Mutating a minibinder against a putative acetyltransferase

The target is a putative acetyltransferase from Halolamina salifodinae.

Target sequence: MVILRAARDDDTPQLTEVRTSTLRERASGSYSESELAAIAPKNPDPDRGSGTIQNESFDVIVAQDDGILGFGVVHPSDCQIHGLYVKPEATGEGVGTALLEELEQRCRETGSESLFALATLNAAPFYLKRGYEKISERTISEEPEIPVIHVEKSFAEE

Starting binder sequence: MYFKLKDENGNEYYAIYDPETRELHVVKVSKSGEISPYEYKLKKRYKSVEEVREFFREFLRNQF

Here is the predicted structure of the unmutated complex.
């Protein structure tokens, strides 16, 4: 049974592994190795995201059964998803949708009217199928430039 | 506590940290000049500007 819980400080090595494996598995067809190395280095810092967990303005939500299957990161007061990652072997079990719905709930509870993400090219279809709209194409780095899709969902019509 | 920081993309950050409230108020100035305010509340209480500046530098560099 999959449960959702808040991340703990000692989750970071597993979260880092989920993030890295997810990006390298799913984004490799959309990005060059130079671009992929910038967003998902092969030997990542196992403490990646520790500062985000230490920042009370962010919610980091973990999906877990026997082990961690995925996680999501949202800044509710800015209504921005900062990450959503599901292990490749857990794909197709509704984990990504459950995480997304939880992140959306956190933003609704702050009274925000919308929620956005800067989605990797491979992830944009996931959001579009779930009521998000493409707003623009953007970049998030300079050397190399990393193309992303700004997607947004309005809560006001719900 | 006040500090300034520049990231590797050329963005400049102007920050005020209040150790009593643990609030970190930030103004980001992008390379193109776009200005964005942020307000964070940190779990740890930092005692020096050097400590909170280093936390913020690592936070910017090593996000999820």
């Amino acid at each position: 049974m999959v449960i959702l819980r808040a991340a703990r400080d000692d989750d970071t090595p597993q979260l880092t592994e989920v993030r890295t494996s997810t990006l390298r598995e799913r984004a490799s067809g959309s990005y060059s190795e130079s671009e992929l190395a910038a967003i998902a280095p092969k030997n990542p810092d196992p403490d990646r995201g520790s500062g985000t967990i230490q920042n009370e303005s962010f919610d980091v939500i973990v999906a877990q059964d026997d082990g961690i299957l995925g996680f999501g990161v949202v800044h509710p007061s800015d209504c921005q998803i900062h990450g959503l990652y599901v292990k490749p072997e857990a794909t197709g079990e509704g984990v990504g949708t459950a995480l997304l719905e939880e992140l959306e709930q956190r933003c609704r509870e702050t009274g925000s009217e919308s929620l956005f993400a800067l989605a990797t090219l491979n992830a944009a279809p996931f959001y579009l199928k779930r009521g998000y709209e493409k707003i623009s194409e953007r970049t998030i780095s300079e050397e190399p430039e990393i193309p992303v899709i700004h997607v947004e969902k309005s809560f006001a019509e719900e | 506590m006040y500090f300034k920081l520049k990231d590797e993309n050329g963005n400049e950050y102007y920050a005020i940290y209040d150790p009593e409230t643990r609030e970190l108020h930030v103004v980001k100035v992008s390379k193109s000049g776009e200005i964005s305010p942020y307000e964070y509340k940190l779990k740890k209480r930092y005692k020096s500007v050097e400590e909170v500046r280093e936390f913020f530098r690592e936070f910017l560099r090593n996000q999820f």

All structures and binding outcomes here are computed predictions, and none has been measured in an experiment.

The first variant, F55Y+E58K, is predicted to bind more tightly than the starting binder and becomes the reference, the design that is mutated next and used for comparison. Both positions lie in the binder's helix. Y55 keeps the phenylalanine's packing against target G51 and adds a hydrogen bond to its backbone. E58 has no steady partner, whereas K58 forms a salt bridge with target D47. Either new interaction could account for the gain.

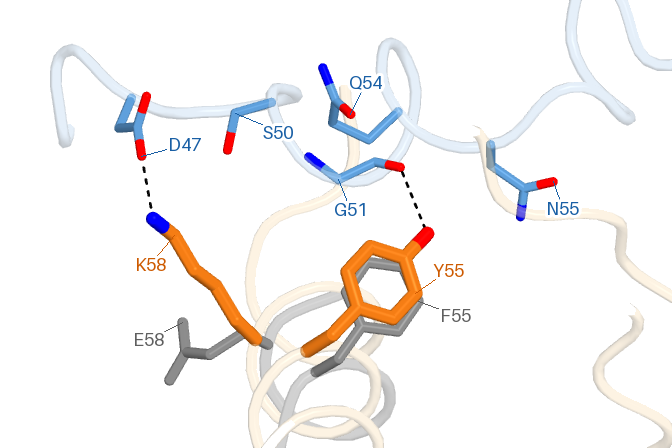
F55Y+E58K near target D47 and G51, with old side chains in gray, new ones in orange and target residues in blue. In every panel, a dashed line is a polar contact in that particular model; the text goes by what most predictions agree on, which may be fewer bonds.

With Y40E+K41V+K44R+F59N, predicted affinity falls sharply. In the reference, Y40 on the binder's fourth strand rests against target N55 and F58, binder K41 pairs backbones with target E56, and loop residue K44 grazes target Q54. F59 in the helix covers target G51, T52 and F58. The variant cannot be placed reliably, perhaps because two aromatic rings give way to smaller polar groups.

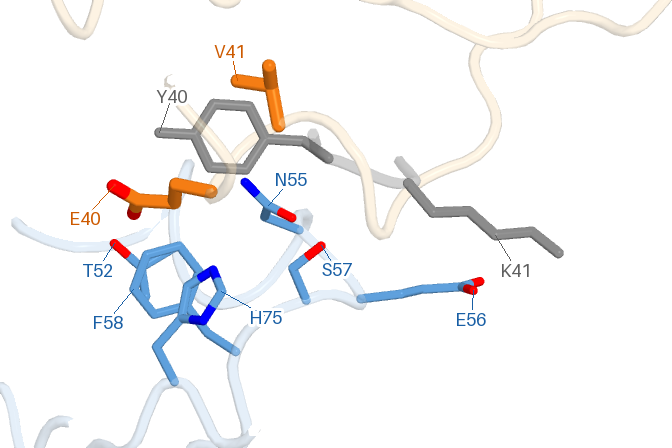
K41V+Y40E laid onto the reference pose, near target N55, E56, S57 and F58.

R22I+L42A underperforms badly in silico, so the reference stands. R22, on the binder's third strand, forms a salt bridge with target E56, and L42, in a loop, lies against target N55. Isoleucine cannot supply the charge and alanine offers less surface, either of which may explain why no dependable binding mode emerges.

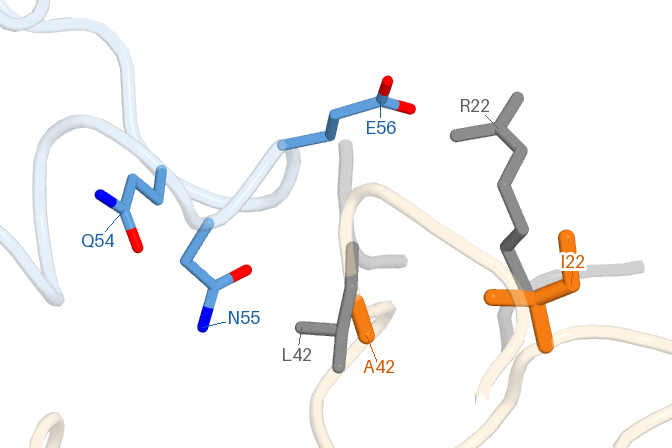
L42A+R22I beside target Q54, N55 and E56.

Predicted affinity rises with A15V+Y40T+S48T, which becomes the reference. Where Y40 packs against target N55 and F58, the smaller T40 hydrogen-bonds to N55 and S57 while still touching N55. Binder L42 loses its packing on that asparagine. Positions 15, on the second strand, and 48, in a loop, make no steady target contact before or after. T40 is thus the likeliest contributor, though it is not tested alone.

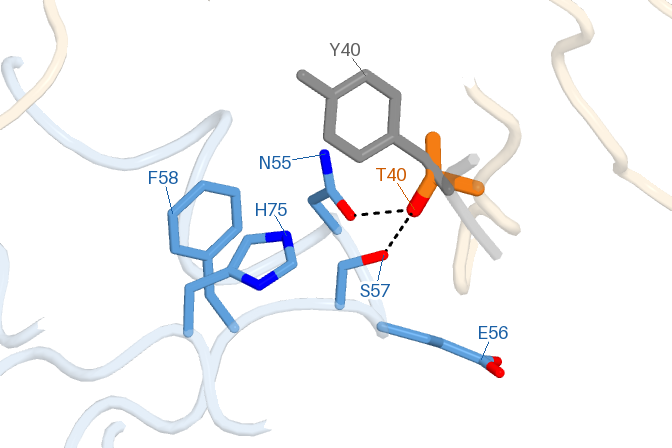
Y40T among target N55, S57, F58 and H75.

R22K+K31Y+Q63D is far inferior by the score and is discarded. K22 loses the arginine's salt bridge to target E56 despite having the same charge. Binder loop residue K31 only brushes target E142, but Y31 packs against target F116, L118, R138 and H150, hydrogen-bonding to the last two. In the helix, D63 keeps a backbone bond to target R48 and adds a hydrogen bond to T52. The binder sits differently, however, so these contacts are not simply additions to the old interface.

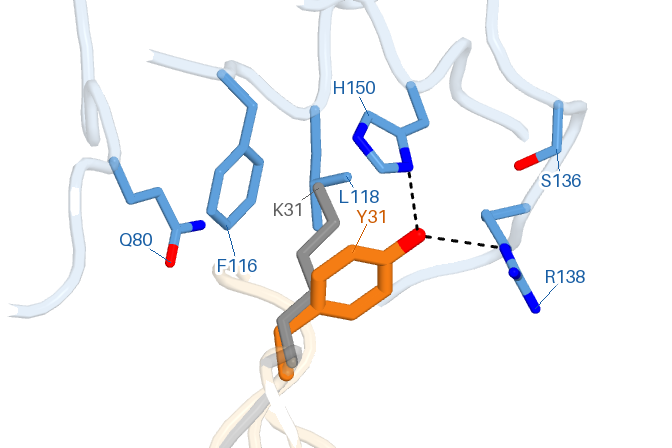
K31Y near target F116, L118, R138 and H150, with the old binder laid onto the new pose.

Y55E+F59L is predicted to bind much more weakly, and the reference is unchanged. The original helix rings both lie on target G51, with binder F59 also reaching target T52 and F58. Glycine leaves the backbone exposed, which can suit a flat ring. Glutamate and leucine may cover it poorly, although the variant's placement is too uncertain to tell.

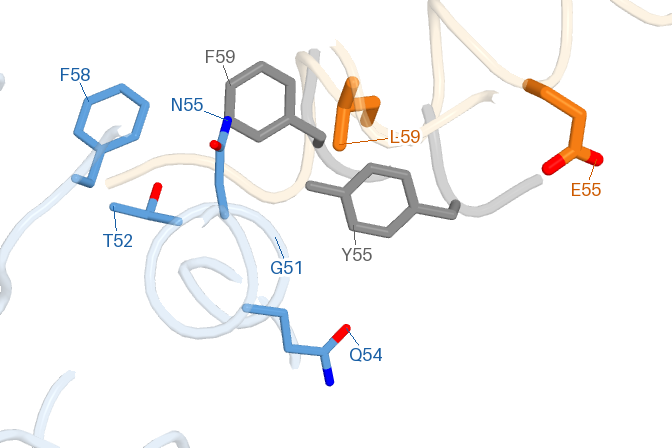
F59L+Y55E facing target G51, T52 and F58.

N62E+F64M outperforms the reference in silico and replaces it. Near the end of the binder's helix, N62 bonds to target D45 and G49 and touches R48. E62 instead hydrogen-bonds to the target backbone from G49 through T52, and to the T52 side chain. This stretch begins a target helix, where free backbone NH groups typically welcome a carboxylate. Binder K58 also gains a salt bridge to target D45. Meanwhile, terminal M64 gives up the phenylalanine's packing against target L15, I53, V60, F71 and V73, a loss that the polar gains seem to outweigh.

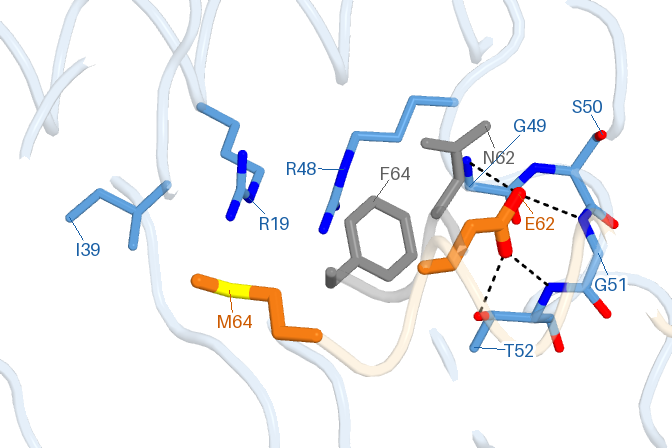
F64M+N62E near target R19, I39 and R48 through T52, with the old binder laid onto the new pose.

Predicted affinity falls steeply for Y55H+E62Q, which is set aside. The variant has no trustworthy pose, so any explanation rests on the reference. Glutamine resembles glutamate in shape but brings no charge to the target backbone at G49 through T52, and histidine lacks the tyrosine hydroxyl that can reach target G51.

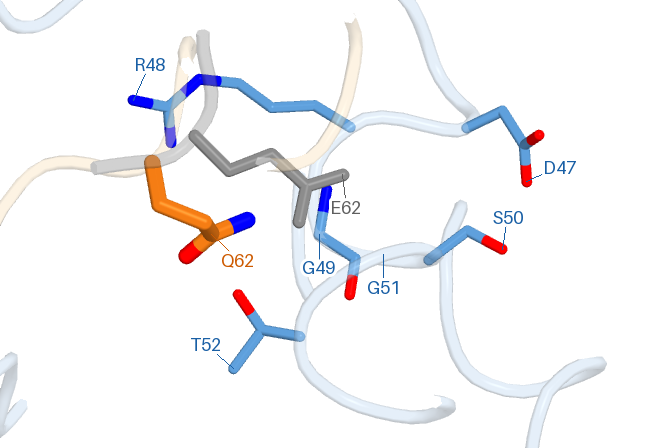
E62Q beside target D47 through T52.

T40V+L42F+Y55D+F59M is greatly inferior by the score and is dropped. Valine removes the hydroxyl that binder T40 offers target N55 and S57, and phenylalanine enlarges a loop residue that hardly meets the target. The helix also loses its rings over target G51, T52 and F58. With no reliable complex to inspect, these possible causes cannot be separated.

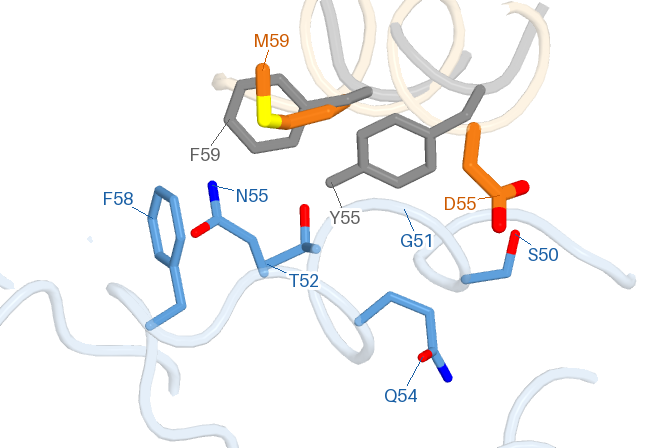
F59M+Y55D near target G51, T52, N55 and F58.

F59L+E62M underperforms by a wide margin in silico, leaving the reference in place. Methionine cannot reproduce the carboxylate's hydrogen bonds to target G49 through T52, and leucine lacks the broad face that binder F59 presents to target T52, N55 and F58. Either loss could be why the variant finds no convincing position.

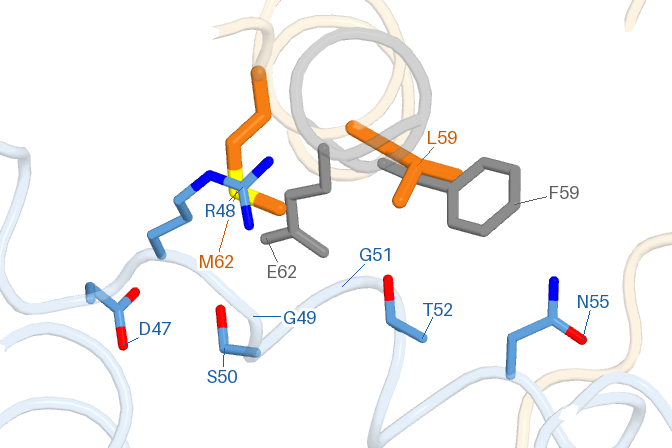
E62M+F59L laid onto the reference pose, near target G49 through T52 and N55.

E39R+K41R+Q63M+M64I is predicted to bind more tightly and is carried forward as the reference. On the fourth strand, R39 only skims target S57 and R41 pairs backbones with target E56, as their predecessors do. M63 trades a hydrogen bond to target T52 for packing against F58, while the binder's terminal I64 remains loosely engaged. Binder Y38 gains a hydrogen bond to target H75. The new contacts may help, as may extra positive charge near an acidic surface, but no mutation can be singled out.

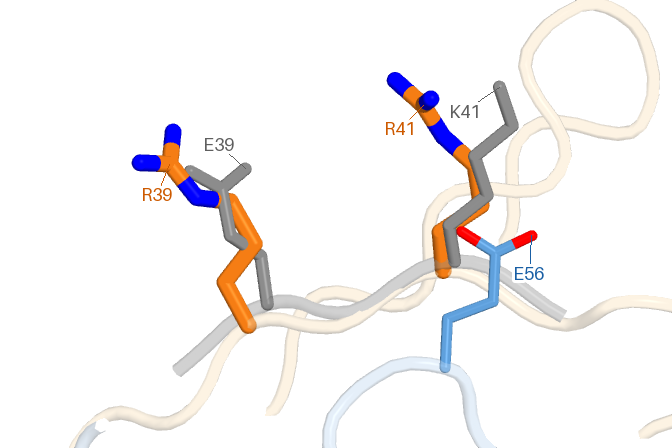
K41R+E39R beside target E56.

With R41K+L42A+K44D+E62D, predicted affinity falls and the reference is kept. K41 retains the backbone pairing and adds a salt bridge to target E56, A42 stays marginal, and D44 loses a backbone bond to target Q54. D62 still bonds to target G49 through T52, but binder Y38 loses its hydrogen bonds to target N55 and H75. The shorter acid may keep its hold at the cost of shifting the strand.

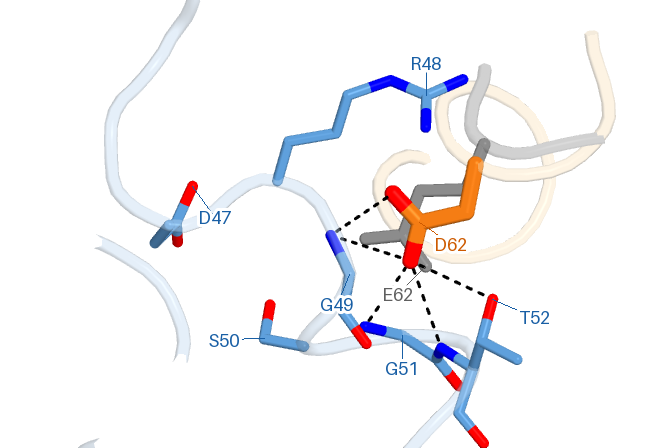
E62D against target D47 through T52.

R22Y+L42F+K44Q+Y55W is predicted to bind far more weakly and is not retained. It removes the charge that pairs with target E56, alters two binder loop residues beside target Q54, and enlarges the ring over target G51. The lost salt bridge is a plausible cause, but the modelled complex is too doubtful to confirm it.

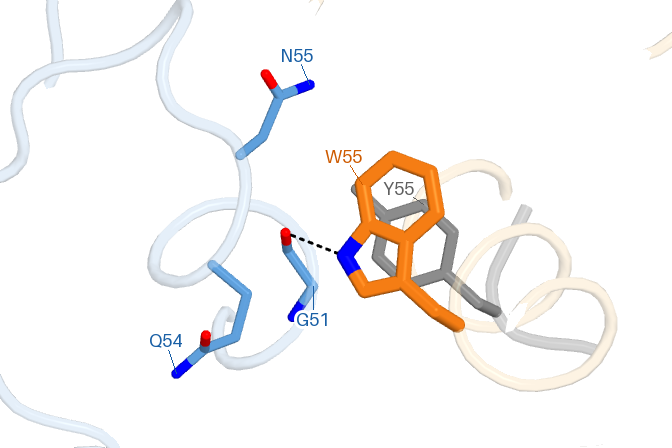
Y55W near target G51, Q54 and N55.

V15A+R41K+E54K+E62N brings a large fall in predicted affinity, so the reference holds. Binder positions 15 and 54, the latter in the helix, have no steady target contact either way, and K41 preserves the pairing with target E56. N62 returns to bonding with target D45 and G49, giving up the glutamate's wider network, and binder K58 loses its bridge to D45. Position 62 is the likeliest cause. Earlier references carry N62, but they also have the packing of F64.

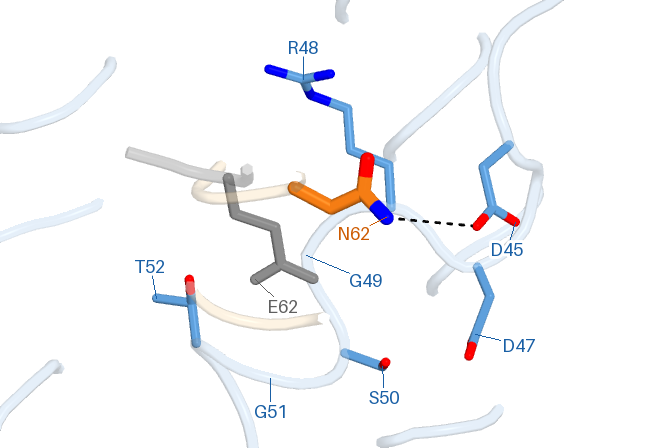
E62N near target D45 and D47 through T52.

Y38F+R39Y+F59M strongly underperforms in silico and is rejected. On the fourth strand, Y38 hydrogen-bonds to target N55 and H75, whereas F38, lacking the hydroxyl, makes no lasting contact. Position 39 remains peripheral. M59 touches target N55 but no longer T52 or F58. Thinner contact on both strand and helix probably explains the result.

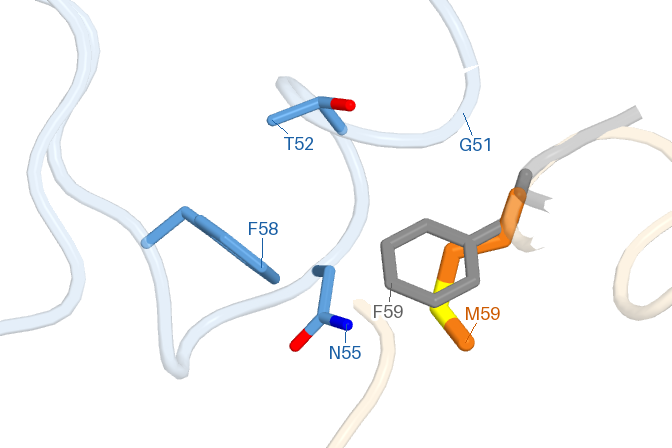
F59M among target G51, T52, N55 and F58.

T40Y+R41K+Y55W+E62D is inferior by the score, and the reference stays. Y40 forfeits the threonine's hydrogen bonds to target N55 and S57, while K41 still pairs with target E56. W55 keeps the bond to target G51 and adds packing on N55, so tryptophan can fit here. D62 misses the backbone of target S50, binder Y38 loses its hydrogen bonds, and binder R61 replaces K58 as the partner of target D45. The polar losses appear to outweigh the added packing.

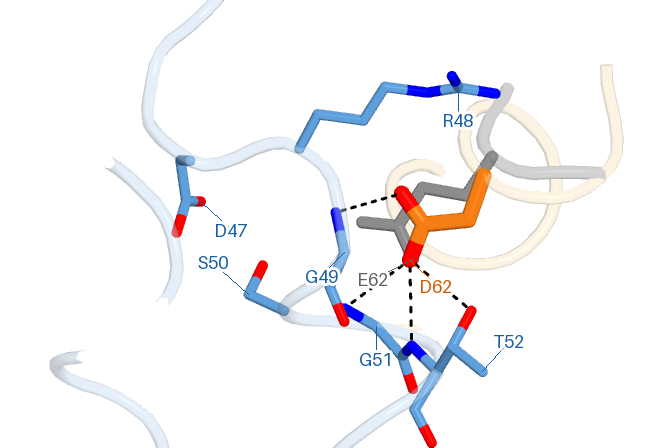
E62D alongside target R48, G49, S50, G51 and T52.

For Y38M+R39Y+Y55Q+E62W, predicted affinity falls far below that of the reference. The mutations remove the tyrosines that bond to target N55, H75 and G51, change a peripheral strand residue, and put a bulky ring where a carboxylate meets the target backbone. No credible pose results, plausibly because strand and helix are disturbed together.

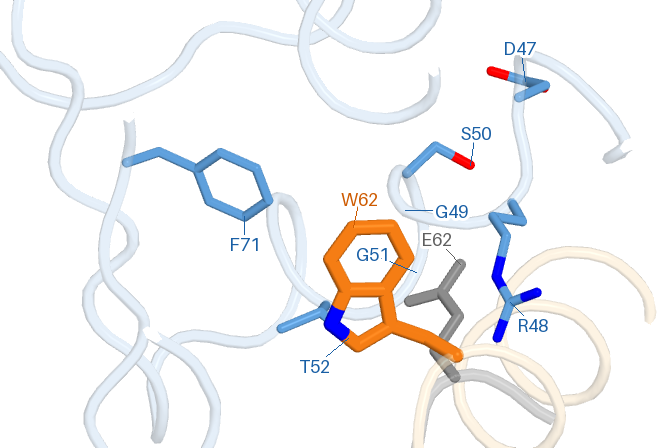
E62W near target R48 through T52 and F71.

The best design overall is the reference established by E39R+K41R+Q63M+M64I. Relative to the start it carries A15V+E39R+Y40T+K41R+S48T+F55Y+E58K+N62E+Q63M+F64I, and it is predicted to bind far more tightly, with a confidently modelled interface.

Final binder sequence: MYFKLKDENGNEYYVIYDPETRELHVVKVSKSGEISPYRTRLKKRYKTVEEVREYFRKFLREMI

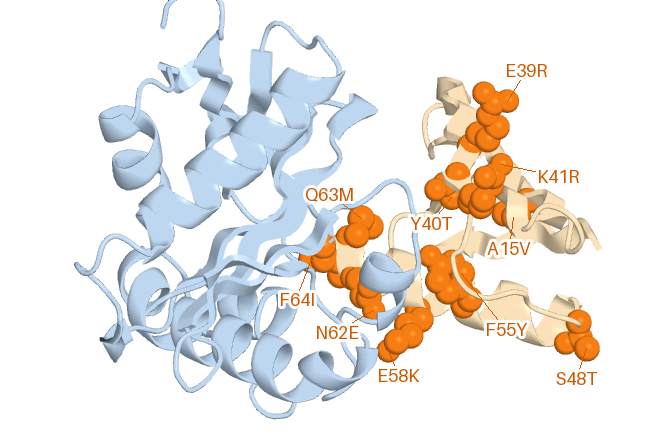
The whole final complex, with the target in pale blue, the binder in pale orange and side chains that differ from the start as orange spheres.

The predictions favor a binder that grips target D45 through F58 with both a helix and a strand. Because mutations always come in groups, the individual preferences are inferences. In the helix, they point to glutamate at 62 for the target backbone from G49 through T52, lysine at 58 for target D45 and D47, tyrosine at 55 over target G51, and phenylalanine at 59 against target T52, N55 and F58. Methionine at 63 adds nonpolar contact with target F58.

On the strand, the predictions favor hydroxyl groups: tyrosine at 38 for target N55 and H75, and threonine at 40 for target N55 and S57. Binder positions 41 and 43 pair backbones with target E56 and Q54, while arginine at 22 supplies a salt bridge to E56. At the edge, binder N9 and K31 meet target E142.

The changes to avoid are those that accompany weaker predicted binding: replacing binder R22, Y38 or F59, putting a smaller polar residue at 55, and shortening or neutralizing E62. Extra contacts elsewhere are not predicted to make up for disturbing this core.